Variants of a minibinder against a PadR family transcriptional regulator

The target is a PadR family transcriptional regulator.

Target sequence: MGDAKAATLPLRRPVFHILLALSRDELHGLGIAEVVERDTAGSVELGPGTLYRSLKEMTERGLVVEVDAPEGADPRRKYYRATEQGRSLVAAEAGRLASIVSVARARDVLPDGA

Starting binder sequence: SRAIRRTRRKAEREARDMKAEIERFRRNAEAAERGDPQPQFKNATPEQKAELRQDWKDMKEAEKDFLEDFQVWLDENQ

Folding the sequences together gives this model.
């Protein structure tokens, strides 16, 4: 059952990037931050306050869940997985962004190689 | 190594910044509880006061989670 406070689009920037980082992986908090930085070539940097507060909010909203650390991982770390609702939400936002990029392309404002 | 030292220094700065942020959240929650003269505090409803207290608690939990992750990193890189 989804949260009565279902998220609306557009997603806040940390929510989008966290869900994208978790789209195919279960990660701990610092792992999420590392993936976001890598995926954006450093253009997005989630500070730990933003990151961990966002994870708590997203857990309360049913977008992510805490899961057991994988075998061999330090049990002190909390790991997260995107829920079905979270995966649906990030896919919807990615679609919205892709439509915006299509408009930019049609208007010839994308740089070469974009 | 240089990369390890750089990562440690960054995380230490981030920890200090989180402590400062937690202190600000604490002060805001207490100011609203006291009814301090700024409009956002003196006119705070009971619901708004509870929200400020929850924000402070959430930030403290965020710090705990960050420090635990960072401690694991330290143990792995020493």

All structures and outcomes described here are computed predictions, and none is a laboratory measurement.

In the prediction, A62D appears to compromise binding severely. In the starting design, A62 on the binder's third helix rests against target Y52. With aspartate there, the binder cannot be placed on the target with confidence. A likely reason is that a methyl group fits beside the aromatic ring, whereas a larger, charged side chain is costly to bury. The starting design remains the current lead.

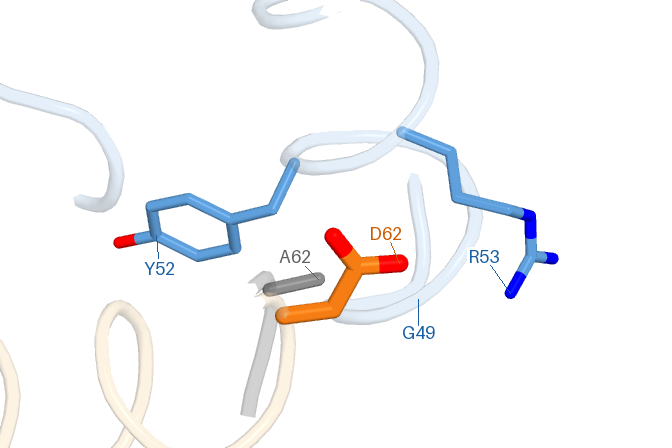
The binder edit A62D is shown with target G49, Y52 and R53, with the old side chain in gray, the new one in orange and target residues in blue. Throughout, dashed lines are the polar contacts of just the one model drawn; only those that persist from model to model count as bonds in the text.

F66V is predicted to leave the binder holding the target far less tightly. F66, one turn further along helix 3, lies against target L30, P48 and Y52, and the valine mutant yields no reliable bound arrangement. Valine is also hydrophobic, so the loss probably reflects size and shape: a short, branched side chain cannot span this nonpolar patch as a phenyl ring does. F66 is retained.

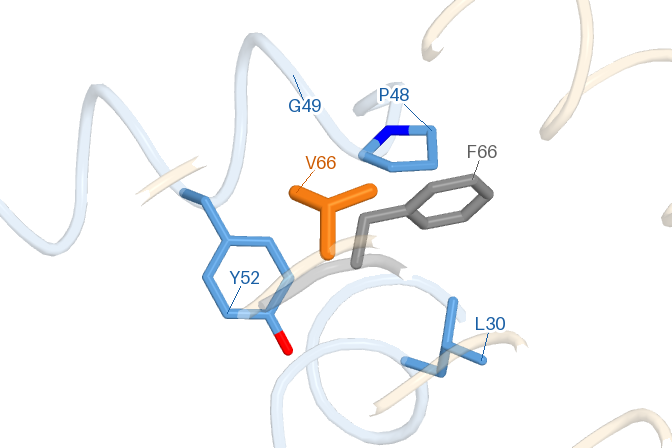
The binder edit F66V is shown with target L30, P48, G49 and Y52.

For V72S, computed binding is sharply down. Binder V72, near the end of helix 3, nestles against the target loop residues D74, R76 and R77. Serine stays in contact with D74 and R77 and hydrogen bonds to both, but no longer lies against R76. The new bonds apparently do not replace the nonpolar surface that valine offers to the long arginine side chains. The edit is dropped.

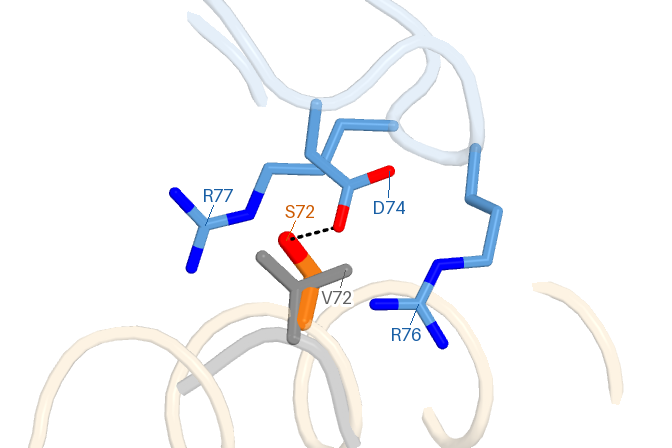
The binder edit V72S is shown beside target D74, R76 and R77.

With M18I in place, the binder is expected to bind about as before. M18 on binder helix 1 contacts target P48, and isoleucine contacts both P48 and G49. Elsewhere, binder F25 settles against target R53, binder D55 forms a salt bridge with the same arginine, and binder D58 is no longer close to the like charge of target E60. These shifts bring no clear benefit, and either hydrophobic residue seems to suit the proline. The current lead keeps M18.

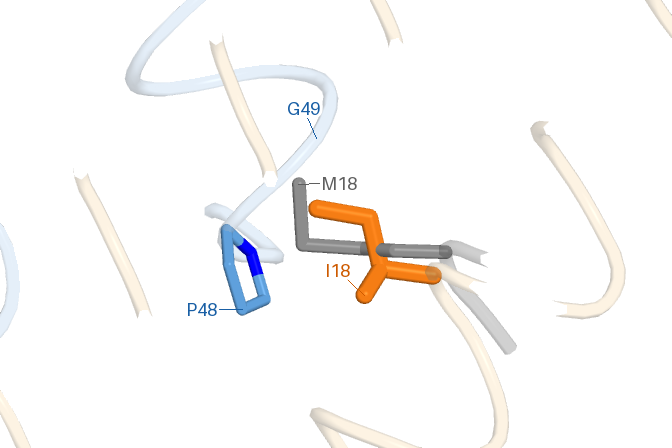
The binder edit M18I is shown beside target P48 and G49.

The M18D mutant, modelled in complex with the target, seems a much weaker binder. Aspartate gives up methionine's contact with target P48 and forms a salt bridge with target R53, while binder D69 gains contacts with target H28 and R77. Given that isoleucine is tolerated, the inference is that nonpolar cover for P48 is worth more at this position than an ion pair. The edit is not kept.

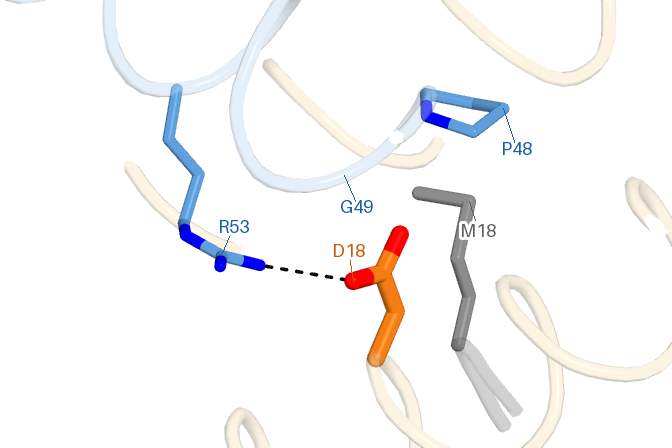
The binder edit M18D is shown with target P48, G49 and R53.

For the K10Y mutant, predicted binding deteriorates greatly. K10 on binder helix 1 forms a salt bridge with target E45. Tyrosine still leans on E45 but cannot offset its charge, and an added contact between binder D69 and target H28 does not make up the difference. This acidic part of the target probably favors a positive partner, and K10 stays.

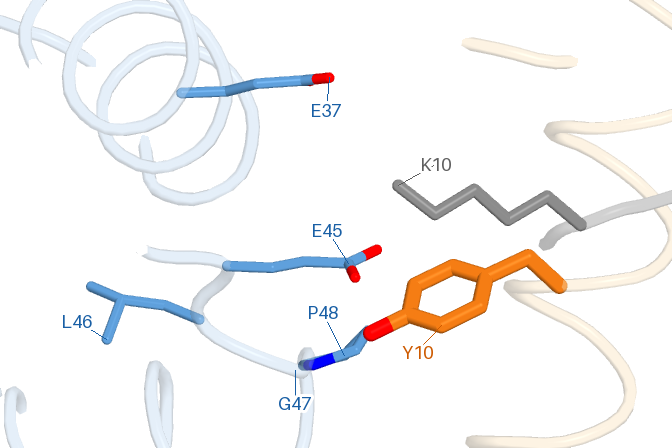
The binder edit K10Y is shown with target E37, E45, L46, G47 and P48.

In the prediction, D65M/F66Y/D69Y appears to weaken binding drastically. All three positions lie on binder helix 3. In the current lead, D65 touches target Y52 and pairs with target K78, and F66 covers the nonpolar patch. Binder D69 sits against target L30, hydrogen bonds to target Y52 and the G29 backbone, and engages target R77 through a salt bridge and a backbone hydrogen bond. The mutant has no dependable placement on the target. Crowding by the larger side chains is plausible, but no single edit can be blamed, and none is kept.

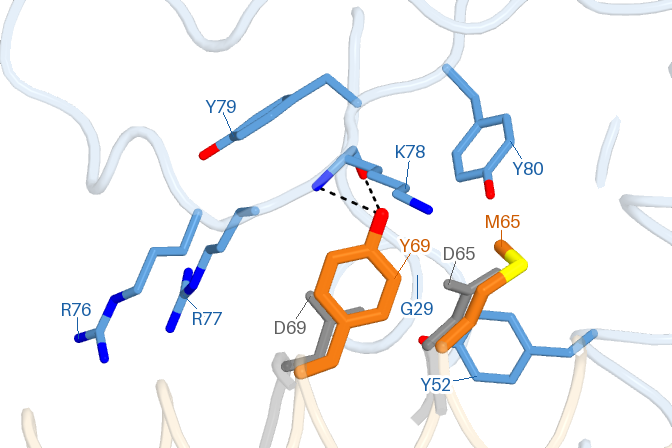
The binder edits D69Y and D65M are shown with target G29, Y52 and R76 through Y80.

E14K is predicted to leave the binder holding the target less tightly. E14 on binder helix 1 rests on target P48, with its negative charge close to that of target E45. Lysine removes this repulsion but only grazes E45, P48 and their neighbors. Binder K10 gains a salt bridge with target E34, and binder D17 and M18 gain contacts with target P48 and G49, respectively, while binder D58 leaves target K56. The poorer fit at position 14 may outweigh any benefit of reversing the charge. The edit is dropped.

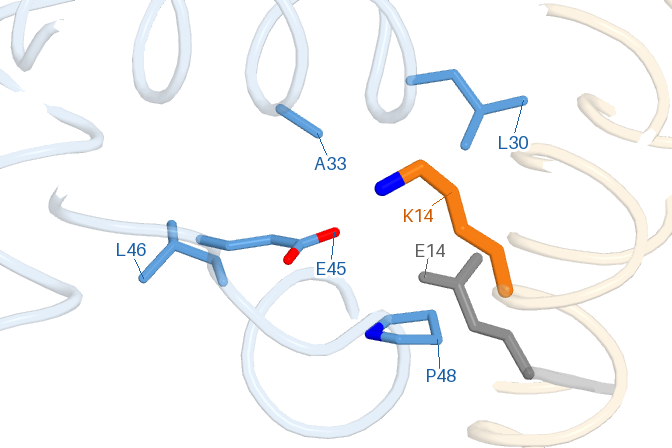
The binder edit E14K is shown with target L30, A33, E45, L46 and P48.

For E14D/E68R/W73Y, computed binding is essentially flat. The shorter D14 keeps its contact with target P48 and is no longer close to target E45. On binder helix 3, R68 lies against target R76, which E68 only brushed, but brings its positive charge near target K78. Y73, like the tryptophan it replaces, hardly reaches target R77. Binder R13 also gains a salt bridge with target E45. Gains and losses may cancel or may all be small, and the current lead is unchanged.

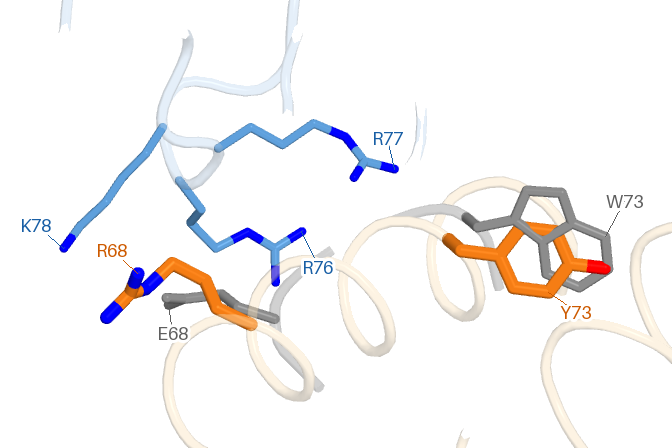
The binder edits E68R and W73Y are shown with target R76, R77 and K78.

With E14Q in place, the binder is expected to bind more tightly. Glutamine has nearly the shape of glutamate and preserves the contact with target P48, without placing a negative charge beside target E45. Elsewhere, binder D58 is no longer near target E60, and binder D69 loses its salt bridge with target R77. Relief of repulsion with the fit intact is a likely explanation: lysine loses the fit, and aspartate, seen only alongside other edits, is shorter and still acidic. The E14Q mutant becomes the current lead.

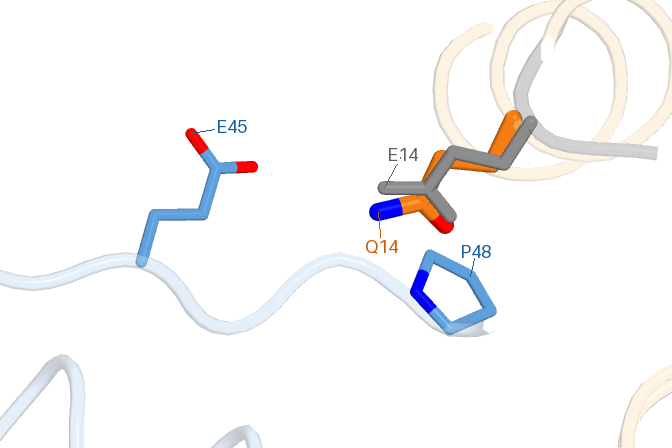
The binder edit E14Q is shown beside target E45 and P48.

The R13G/Q54M/E76D mutant, modelled with the target, seems a weaker binder than the current lead. In that lead, binder E76 forms a salt bridge with target R77, which the shorter D76 does not maintain, although binder D69 regains its own bridge to R77. Position 13 makes no lasting target contact before or after, and M54 loses glutamine's faint touch on target K56. The lost ion pair could matter, as could glycine's tendency to loosen a helix, but the edits are not separated. None is carried forward.

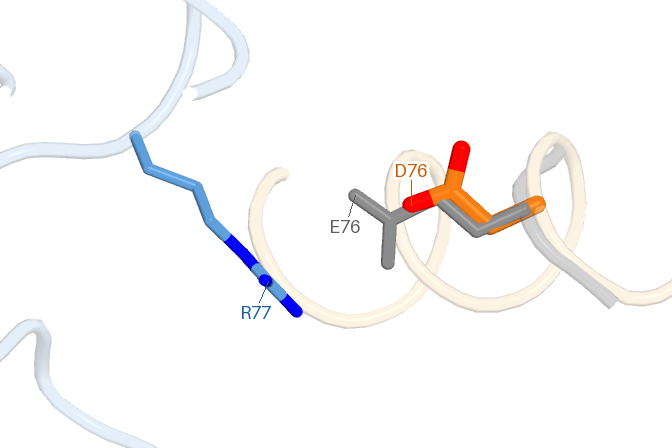
The binder edit E76D is shown beside target R77.

For the V72D mutant, predicted binding falls steeply. Aspartate forms a salt bridge with target R76 and still touches target R77, but it puts a negative charge next to target D74, where valine made an uncharged contact. Binder E68 also loses its contact with R76, and binder D69 trades its backbone hydrogen bond to R77 for a salt bridge. Together with V72S, this suggests that the loop prefers a nonpolar partner here despite its own charges. V72 stays.

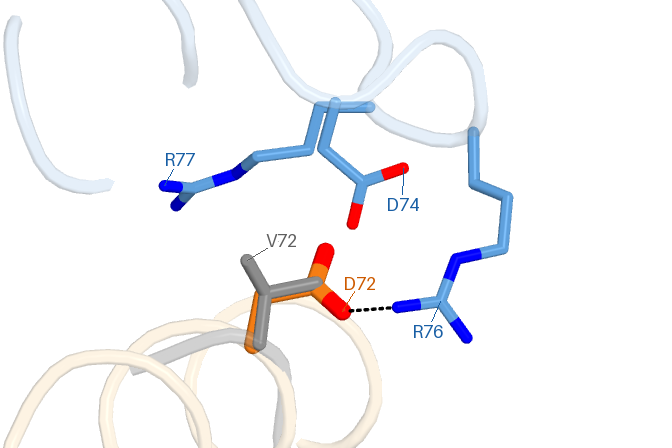
The binder edit V72D is shown with target D74, R76 and R77.

In the prediction, D69F appears to impair binding profoundly. In the current lead, binder D69 sits against target L30, hydrogen bonds to target Y52 and makes a backbone hydrogen bond with target R77. No trustworthy complex emerges for the mutant. Phenylalanine offers no side-chain hydrogen bond and is probably too bulky for the space, a reading consistent with the earlier mutant containing D69Y. The edit is not kept.

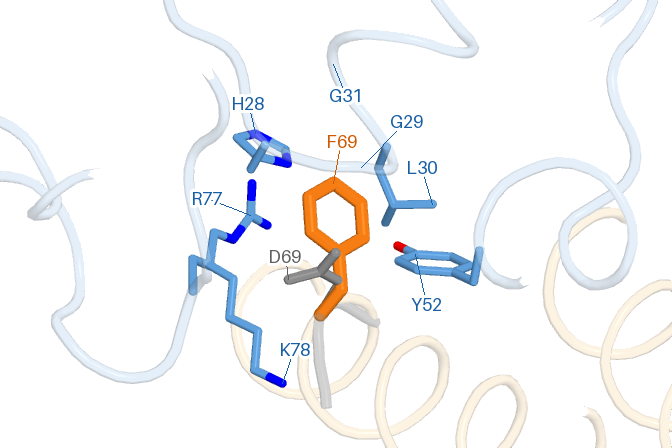
The D69F mutant is laid onto the earlier design's pose, with target H28, G29, L30, G31, Y52, R77 and K78 drawn.

D65L is predicted to leave the binder holding the target more tightly. D65 on binder helix 3 touches target Y52 and forms a salt bridge with target K78. Leucine gives up the bridge and lies against both residues, probably because the tyrosine ring and the lysine's hydrocarbon stem suit a nonpolar neighbor. Nearby, binder D69 gains hydrogen bonds to target H28 and the L30 backbone, along with a salt bridge to target R77. Binder A62 and E68 lose their contacts with target Y52 and R76, respectively. D65L joins E14Q in the current lead.

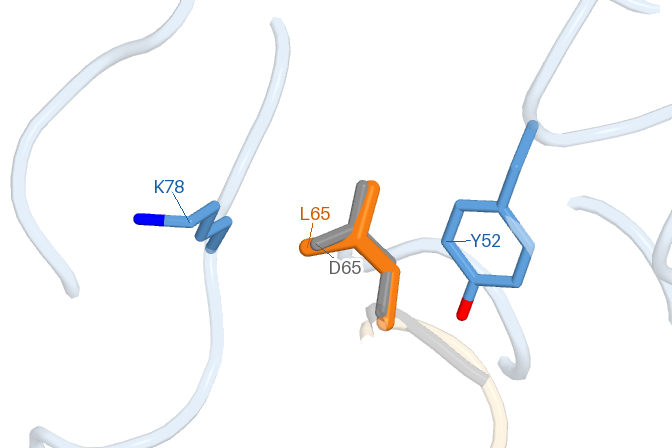
The binder edit D65L is shown beside target Y52 and K78.

For A11Y/M18I/E68T, computed binding is up. A11 on binder helix 1 has no stable target contact, whereas Y11 reaches target L30 and hydrogen bonds to target E34. I18 maintains the contact with target P48, and T68 rests against target R76, which glutamate scarcely reached. Binder D69 loses its hydrogen bonds to target H28 and to the backbone of G29 and L30. Tyrosine's ring and hydroxyl are a plausible match for adjacent nonpolar and acidic residues, and M18I alone was neutral in the starting design, but the gain can be assigned only to the set. All three edits enter the current lead.

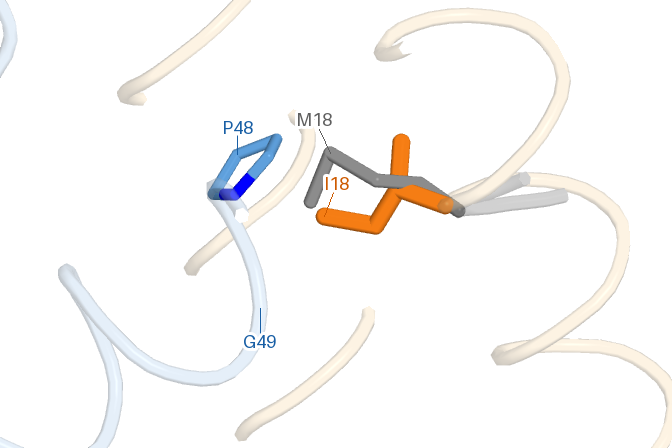
The binder edit M18I is shown with target P48 and G49.

With D69S/F70Y/Q71K in place, the binder is expected to bind much as the current lead does. Serine keeps the contact with target L30 but loses aspartate's hydrogen bonds to target Y52 and R77 and its salt bridge with R77. Binder positions 70 and 71 only skim target L30 and R76, respectively, both before and after. Unless those edits compensate, small size may matter more at position 69 than the polar contacts, which would also account for the result with phenylalanine. The current lead is unchanged.

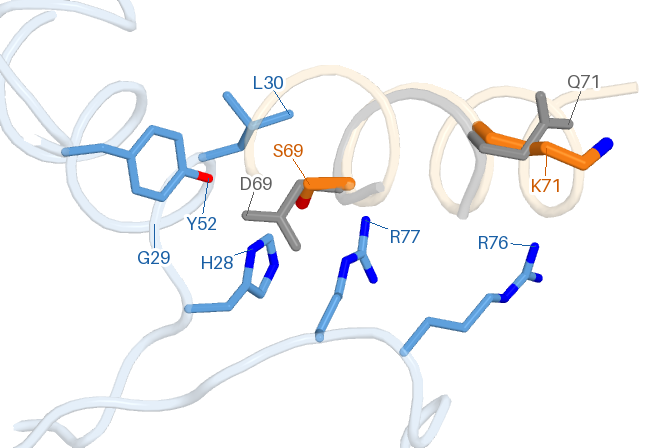
The binder edits D69S and Q71K are shown with target H28, G29, L30, Y52, R76 and R77.

For the V72I mutant, predicted binding persists about unchanged. Isoleucine meets target D74, R76 and R77 as valine does, while binder T68 loses its contact with R76. Both side chains are branched and nonpolar, unlike serine and aspartate, which supports the inference that the loop favors this chemistry. The extra carbon brings no evident benefit, and V72 is retained.

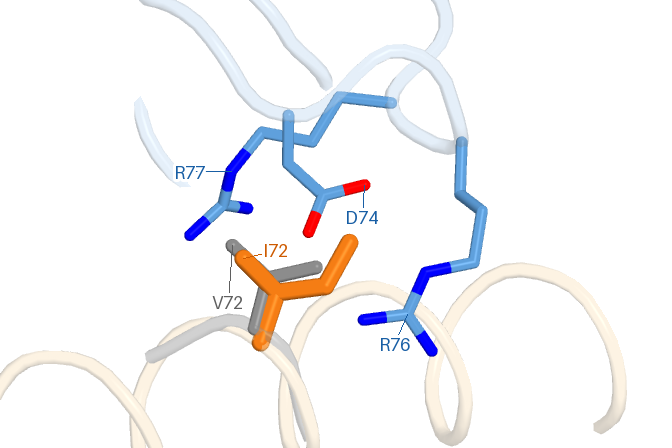
The binder edit V72I is shown beside target D74, R76 and R77.

The best design of the series carries A11Y/E14Q/M18I/D65L/E68T. Its predicted binding is far better than that of the starting design, and its interface is modelled with confidence.

Final binder sequence: SRAIRRTRRKYERQARDIKAEIERFRRNAEAAERGDPQPQFKNATPEQKAELRQDWKDMKEAEKLFLTDFQVWLDENQ

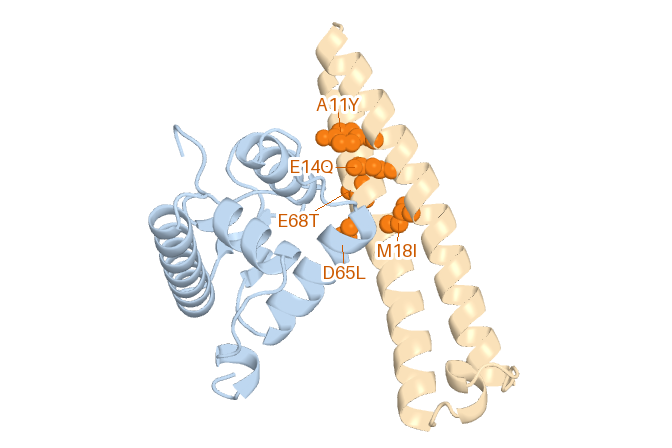
The whole final complex is shown with the target in pale blue, the binder in pale orange and the side chains that differ from the start as orange spheres.

Against this target, the predictions favor a nonpolar center, presented by binder helices 1 and 3, over target L30, P48, G49 and Y52. On the binder, this means a large aromatic residue such as F66, methionine or isoleucine at position 18, and leucine in preference to aspartate at position 65. Binder M59 and F25 lie against target R53, although neither is varied here. The target loop bearing D74, R76 and R77 is best met by valine or isoleucine at binder position 72, with a small residue at position 69, either aspartate or apparently serine.

Around that center, the predictions favor a positive K10 facing the target's acidic residues (E34 and E37 in the final complex) and a neutral Q14 that touches target P48 and hydrogen bonds to target E45. Binder Y11 and T68 add contacts, though they are supported only as part of a set. Salt bridges complete the rim, from binder R13 to target E45 and from binder D55, D58, D75 and E76 to target R53, K56, R76 and R77, respectively. The predictions disfavor aspartate at binder positions 18, 62 and 72, serine at 72, valine at 66, a bulky ring at 69, tyrosine at 10 and lysine at 14. At positions 18 and 72 in particular, a new salt bridge or hydrogen bond is not expected to repay the loss of a well-fitted nonpolar side chain.